The target is a CC/Se motif family (seleno)protein from Solibacillus.

Target sequence: MHIELDANTKQWIQSKGKPVSVKMIQVTACCAPPVQECMTHFGKPRDLHNYAEFKIDNSAIFVEKYLLRHEKMILKLTGIGIFKTITARFS

Starting nanobody, numbered sequentially along the chain: QVQLVEYGGGSVQAGGYLRLSCVASGSVSDIARQGWYRQAPGKERELVASIFFDGFIRYADSVKGRFTISRDNAKNTVYLQMNSLKPEDTAVYYCAAQLLKNANKEYWGQGTQVTVSS

Modelled complex:
Amino acid sequence: MHIELDANTKQWIQSKGKPVSVKMIQVTACCAPPVQECMTHFGKPRDLHNYAEFKIDNSAIFVEKYLLRHEKMILKLTGIGIFKTITARFS
Amino acid sequence: QVQLVEYGGGSVQAGGYLRLSCVASGSVSDIARQGWYRQAPGKERELVASIFFDGFIRYADSVKGRFTISRDNAKNTVYLQMNSLKPEDTAVYYCAAQLLKNANKEYWGQGTQVTVSS
Repeated sequence: MHIELDANTKQWIQSKGKPVSVKMIQVTACCAPPVQECMTHFGKPRDLHNYAEFKIDNSAIFVEKYLLRHEKMILKLTGIGIFKTITARFS
Repeated sequence: QVQLVEYGGGSVQAGGYLRLSCVASGSVSDIARQGWYRQAPGKERELVASIFFDGFIRYADSVKGRFTISRDNAKNTVYLQMNSLKPEDTAVYYCAAQLLKNANKEYWGQGTQVTVSS
């Protein structure tokens, strides 16, 4: 797996001074098909054995190990101000 | 923290077969993925086959149905059985591994030459 992120996203991650964790979650609602989404958050995962650690400059990015089947992960900063967040997409 | 050594390269005629071996040593319990890559003269290095920690396997379209990747965990060895070889398969074949720790670091063997003559 290759991780892609632009300079803006990289700088944002560095400014937080914490690692980023990415995992797959399943989102379900009553009477709807389940949807798989990627959740990102700042912080080291508790179950390190289930994560791969990527080192990007001075930052660590932990990716749930089953996601390594994807060839590429794209991290992108989205939102404004205090509502900025990191989104992950896979190809 | 992982060393990879390839064995089994050589020269064969078109339609022939070869079996490559990749022996891993070091931090082998940390391996998330192992695979075979190849590079022909004047071309980019390309994936041939890979096997994941959970047994998931991927093949390049150009080798599907002709090549088989397998793993012997007791020997820390990954194999590539190459059947119905074509001159287009001529390349240096590399074993590679990705670990869970420092997953953006790539571990490579020295490469082994495979030559298929018509």

All structures and binding outcomes here are computed, and none has been measured.

## Step 1: Q98->V

If we introduce Q98->V in CDR3, should we expect the binder to improve?

Prediction: Yes, an improvement is expected, and this variant becomes the parent, the design on which further replacements are made. Binder Q98 only grazes target M1, F54 and L68, and valine makes no lasting contact at all. The contacts do not explain the gain, though removing a polar amide from beside hydrophobic residues may help.

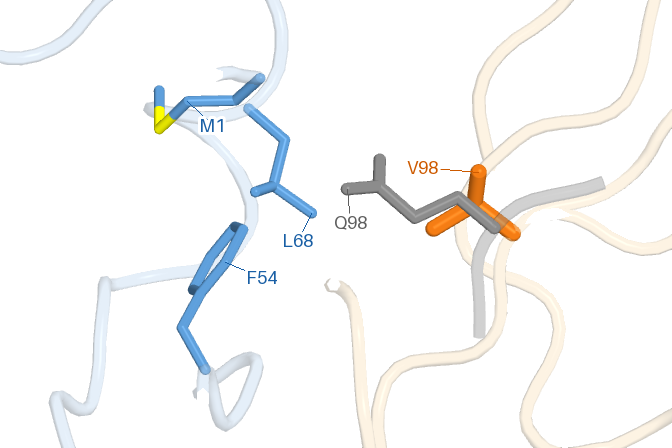
Q98->V near target M1, F54 and L68, with the old side chain gray, the new one orange and target residues blue. The close-ups each come from a single predicted structure, whose polar contacts are dashed; the discussion ignores those that don't recur across predictions.

## Step 2: F52->L/N102->S/N104->V

How should F52->L/N102->S/N104->V rank against the parent in binding the target?

Prediction: Below it. Leucine still rests on target L68 and R69, but CDR3 loses two hydrogen bonds to the target backbone, from binder N102 to E53 and from binder N104 to K55, along with the packing of N104 on target F54.

The binder also shifts. Its R33 gains contacts with target L68, H70 and E71, while its D54 leaves target Y66, its R58 releases the backbone of target R69, and its L100 leaves target A52. The losses seem to outweigh the gains, but no single replacement can be blamed.

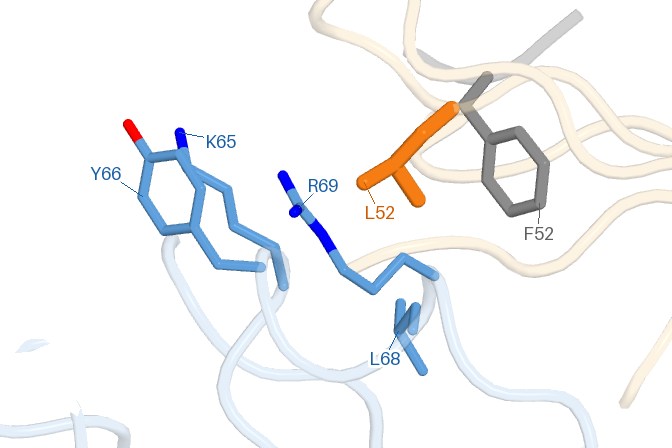
F52->L beside target K65, Y66, L68 and R69.

## Step 3: F56->Y

Does F56->Y in CDR2 weaken or strengthen binding?

Prediction: Neither; modelled binding holds steady, and the parent is kept. Both rings lie against target R69. Aromatic faces pair well with arginine, and the added hydroxyl appears to contribute little.

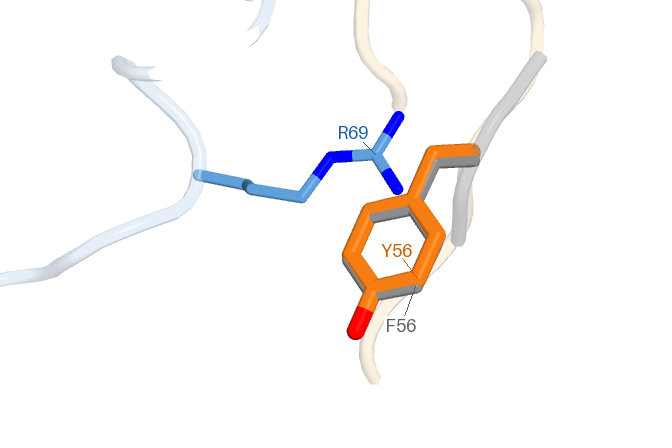
F56->Y beside target R69.

## Step 4: F56->Y/L100->M/N104->I

Is there any binding penalty from F56->Y/L100->M/N104->I?

Prediction: Yes, a large one is expected. Binder Y56 is tolerated alone, and M100 preserves leucine's contacts with target A52, E53 and K65. Binder I104, however, trades packing on target F54 and the hydrogen bond to the K55 backbone for contact with target I56. Isoleucine's side chain cannot donate a hydrogen bond, which makes it the leading suspect, although this step does not isolate it.

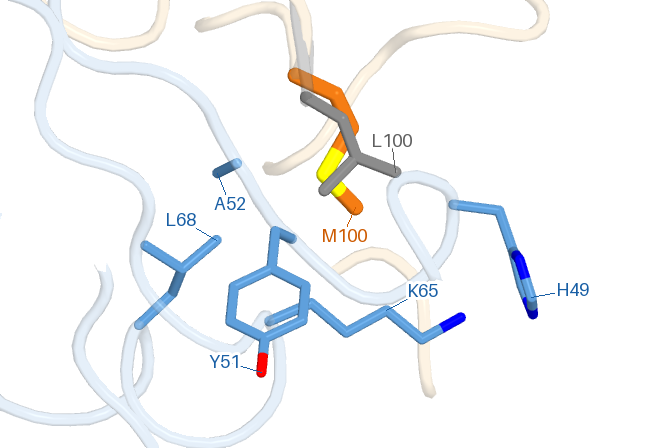
L100->M among target H49, Y51, A52, K65 and L68.

## Step 5: F53->Y/N102->I/A103->S

Should we expect F53->Y/N102->I/A103->S to improve the binder?

Prediction: No, expect a steep decline. In the parent, binder F53 lies against target K65 and Y66, while binder N102 and A103 form backbone hydrogen bonds with target E53, and A103 also touches target F54. The variant cannot be placed reliably on the target, so which contacts fail is unknown.

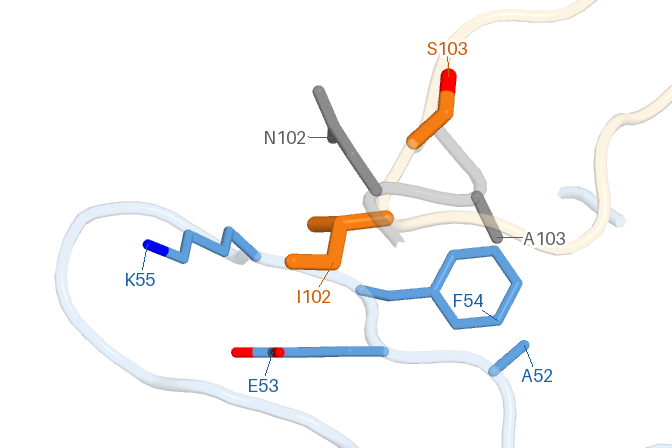
N102->I/A103->S near target A52, E53, F54 and K55.

## Step 6: D54->Y/R58->K/L100->D

Where should D54->Y/R58->K/L100->D rank against the parent?

Prediction: Far below it, again with no dependable model of the complex. The replacements remove the carboxylate that pairs with target R69, shorten the side chain that reaches the backbone of that arginine, and put a charge where leucine meets target A52 and K65. Any of these could be costly.

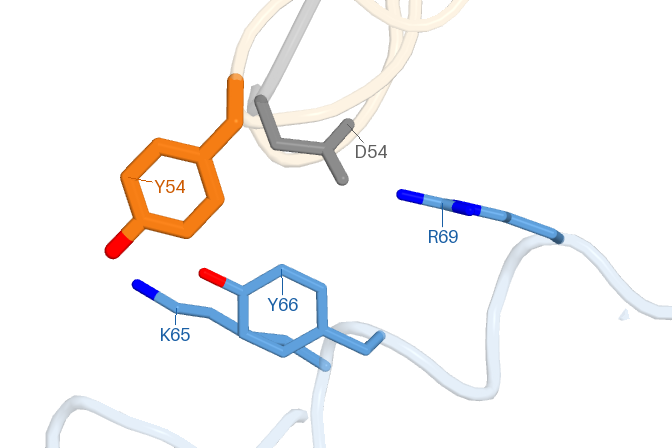
D54->Y, laid onto the parent's pose, near target K65, Y66 and R69.

## Step 7: D54->E

Does D54->E strengthen or weaken binding?

Prediction: It greatly weakens modelled binding. Binder D54 in CDR2 sits against target Y66 and forms a salt bridge with R69, both in a helical stretch. Glutamate loses the bridge and only brushes target K65 and Y66, and the neighboring binder F53 loses Y66 too. Since the charge is unchanged, the extra methylene probably spoils the fit.

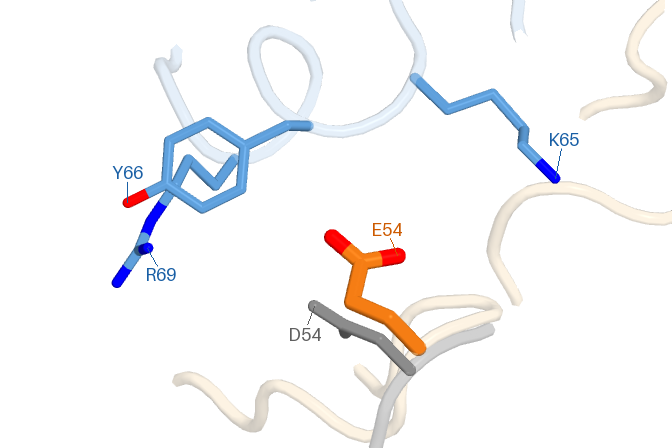
D54->E beside target K65, Y66 and R69.

## Step 8: F53->L

Does F53->L carry a binding penalty?

Prediction: Yes, a penalty is expected. Binder F53 spans target K65 and Y66, whereas leucine reaches only K65. Hydrophobic character alone seems insufficient here, with a broad ring needed to cover both residues.

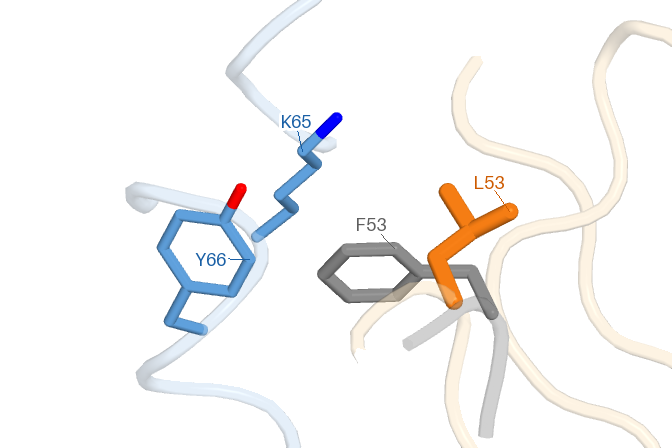
F53->L beside target K65 and Y66.

## Step 9: F56->W

If we introduce F56->W, should the binder improve?

Prediction: No, expect no meaningful change, so F56 stays. Tryptophan leans on target R69 just as phenylalanine and tyrosine do. The larger ring finds no additional partner, which may be why all three perform alike.

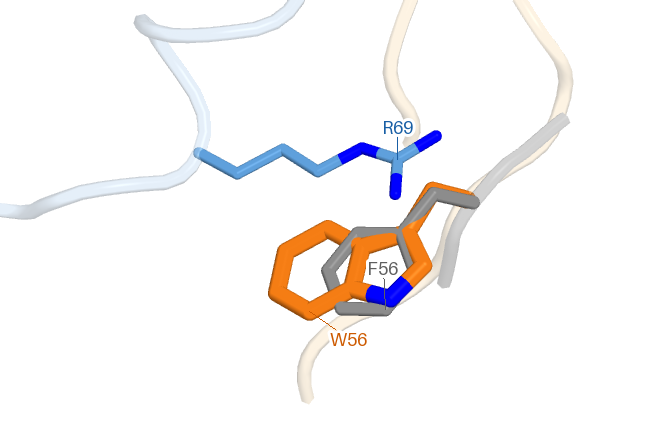
F56->W beside target R69.

## Step 10: N104->F

How should N104->F rank against the parent?

Prediction: Below it. Phenylalanine touches more of the target, covering I3, F54, K55 and I56, but gives up asparagine's hydrogen bond to the backbone of target K55. Along this strand, a well-placed polar bond appears to be worth more than extra hydrophobic contact.

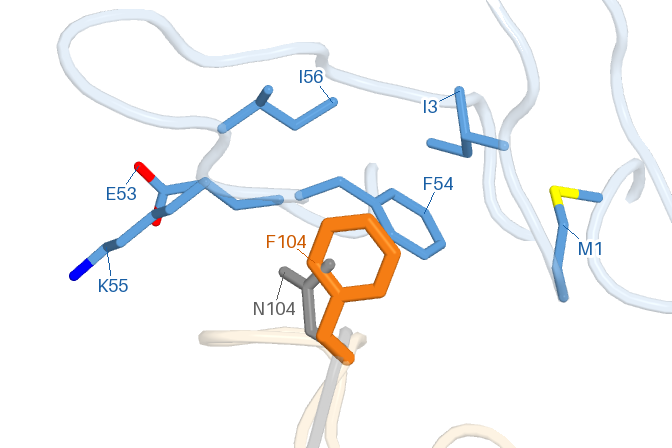
N104->F among target M1, I3, E53, F54, K55 and I56.

## Step 11: F53->Y

Does F53->Y alone weaken or strengthen binding?

Prediction: Neither; computed binding is about the same, and F53 is retained. Tyrosine still covers target K65 and Y66 and adds a hydrogen bond to the Y66 backbone. Binder D54 loses its contact with that residue, perhaps cancelling the benefit. The decline in step 5 therefore probably involves the CDR3 replacements, alone or in combination with this one.

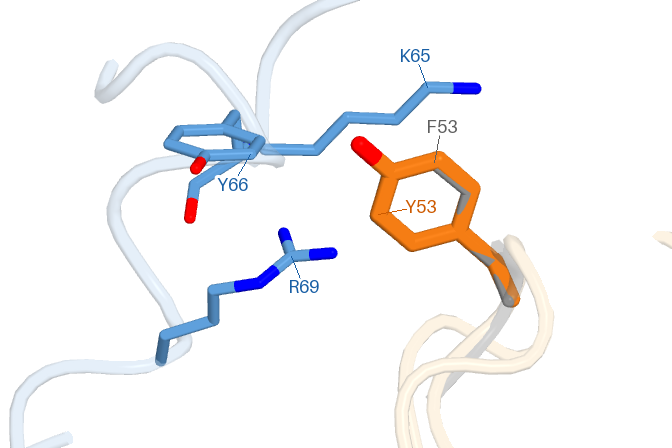
F53->Y beside target K65, Y66 and R69.

## Step 12: L100->I

Is there a binding cost to L100->I?

Prediction: Yes, a cost is expected. Isoleucine keeps the backbone hydrogen bond with target E53 and the contact with K65, but no longer reaches target A52. Branching closer to the backbone likely puts its bulk in a less useful place.

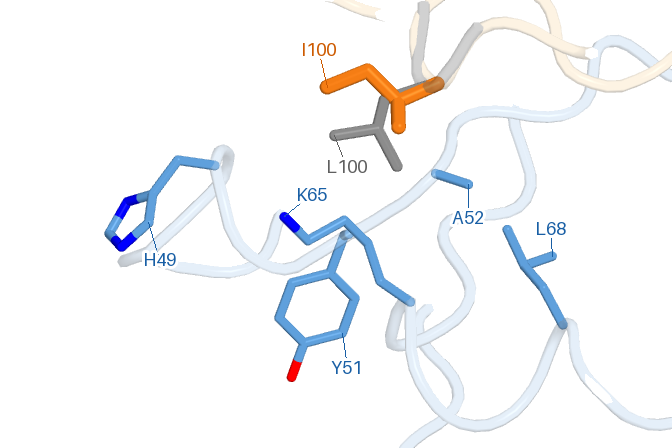
L100->I among target H49, Y51, A52, K65 and L68.

## Step 13: F52->Y

Should we expect a better binder from F52->Y?

Prediction: No, expect much the same, and the parent stands. Either ring rests on target L68 and R69. The hydroxyl gains no hydrogen bond to the target, so the shared ring presumably does the work.

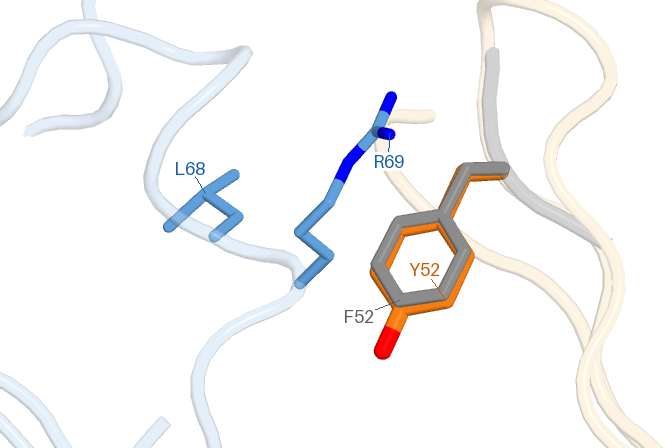
F52->Y beside target L68 and R69.

## Step 14: R33->E/L100->F/E106->R

Where should R33->E/L100->F/E106->R rank against the parent?

Prediction: Above it, and all three replacements join V98 in the new parent. Binder F100 keeps leucine's contacts with target A52, E53 and K65 and also reaches L68. In CDR1, neither R33 nor E33 holds a contact with the target, while R106 in CDR3 just grazes target M1, which E106 does not steadily touch.

Elsewhere, binder R58 gains a salt bridge with target E71. The two charge reversals might encourage this indirectly, but this step alone cannot divide the credit.

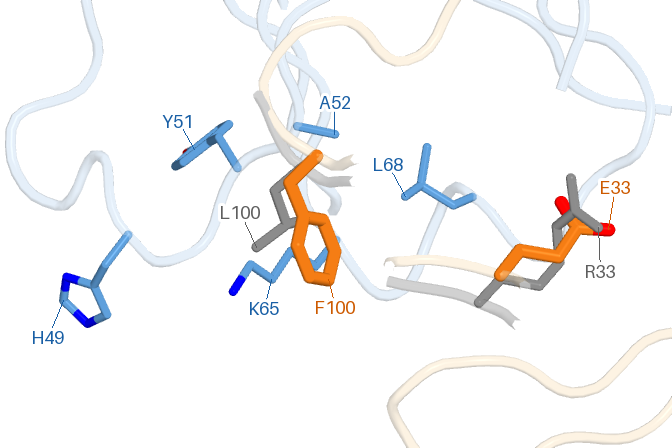
R33->E/L100->F with target H49, Y51, A52, K65 and L68.

## Step 15: D54->E/F56->L/R58->G

Does D54->E/F56->L/R58->G strengthen or weaken binding?

Prediction: It sharply weakens modelled binding. The parent holds target R69 by a salt bridge from D54, ring packing from F56 and a hydrogen bond from R58 to its backbone. Binder E54 and L56 now only skim that arginine, and G58 loses both it and target E71. D54->E is already damaging alone in step 7, so the cost of the other two is uncertain.

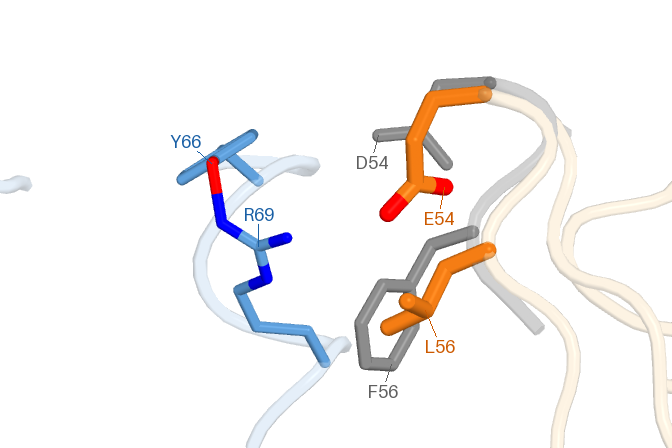
D54->E/F56->L beside target Y66 and R69.

## Step 16: N104->F

Is there any binding penalty from N104->F in the current parent?

Prediction: Yes, a large one is expected. As in step 10, the ring spreads over target I3, F54, K55 and I56 at the expense of the hydrogen bond to the K55 backbone. In this parent, N104 already packs against target K55 as well as F54, so the ring may have less to add.

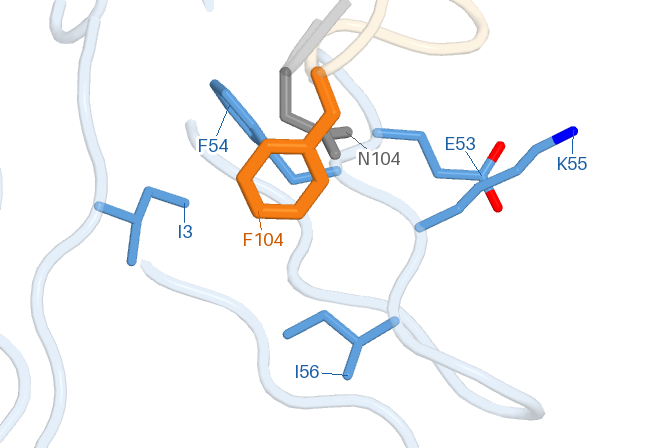
N104->F among target I3, E53, F54, K55 and I56.

## Step 17: F100->L

If we restore leucine with F100->L, should we expect an improvement?

Prediction: No, expect no meaningful change, and F100 is kept. Leucine loses target L68 but retains A52, K65 and the backbone bond with E53. This suggests that the gain in step 14 owes more to R33->E, E106->R or both than to the larger ring.

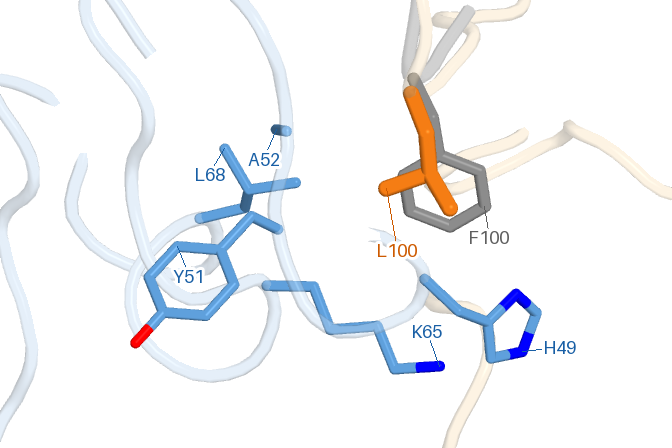
F100->L among target H49, Y51, A52, K65 and L68.

## What this target wants

The best design carries R33->E/Q98->V/L100->F/E106->R. It is predicted to bind far better than the starting nanobody, with moderate confidence in the modelled interface.

Final sequence: QVQLVEYGGGSVQAGGYLRLSCVASGSVSDIAEQGWYRQAPGKERELVASIFFDGFIRYADSVKGRFTISRDNAKNTVYLQMNSLKPEDTAVYYCAAVLFKNANKRYWGQGTQVTVSS

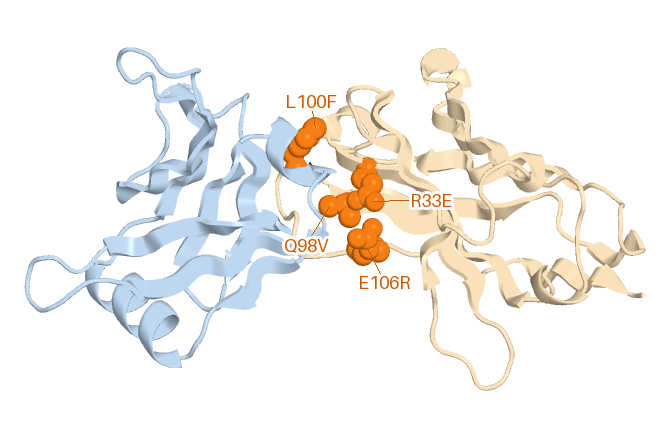
The final complex, with the target pale blue, the binder pale orange and side chains that differ from the start as orange spheres.

The predictions favor a CDR2 that covers the target's helical K65, Y66, L68 and R69. Binder position 54 does best as aspartate, paired with target R69, while binder R58 reaches that residue's backbone and target E71. Phenylalanine or tyrosine serves at binder positions 52 and 53, and either of these or tryptophan at 56.

In CDR3, they favor leucine or phenylalanine at 100 to reach target A52 and K65, backbone hydrogen bonds from binder residues 100 and A103 to target E53, and asparagine at 104 to bond with the backbone of target K55. They also favor binder V98 and the E33/R106 pair, although these hardly touch the target.

The predictions argue against lengthening binder D54 to glutamate, shrinking F53 to leucine, placing isoleucine at 100, or exchanging the hydrogen bond of N104 for hydrophobic bulk.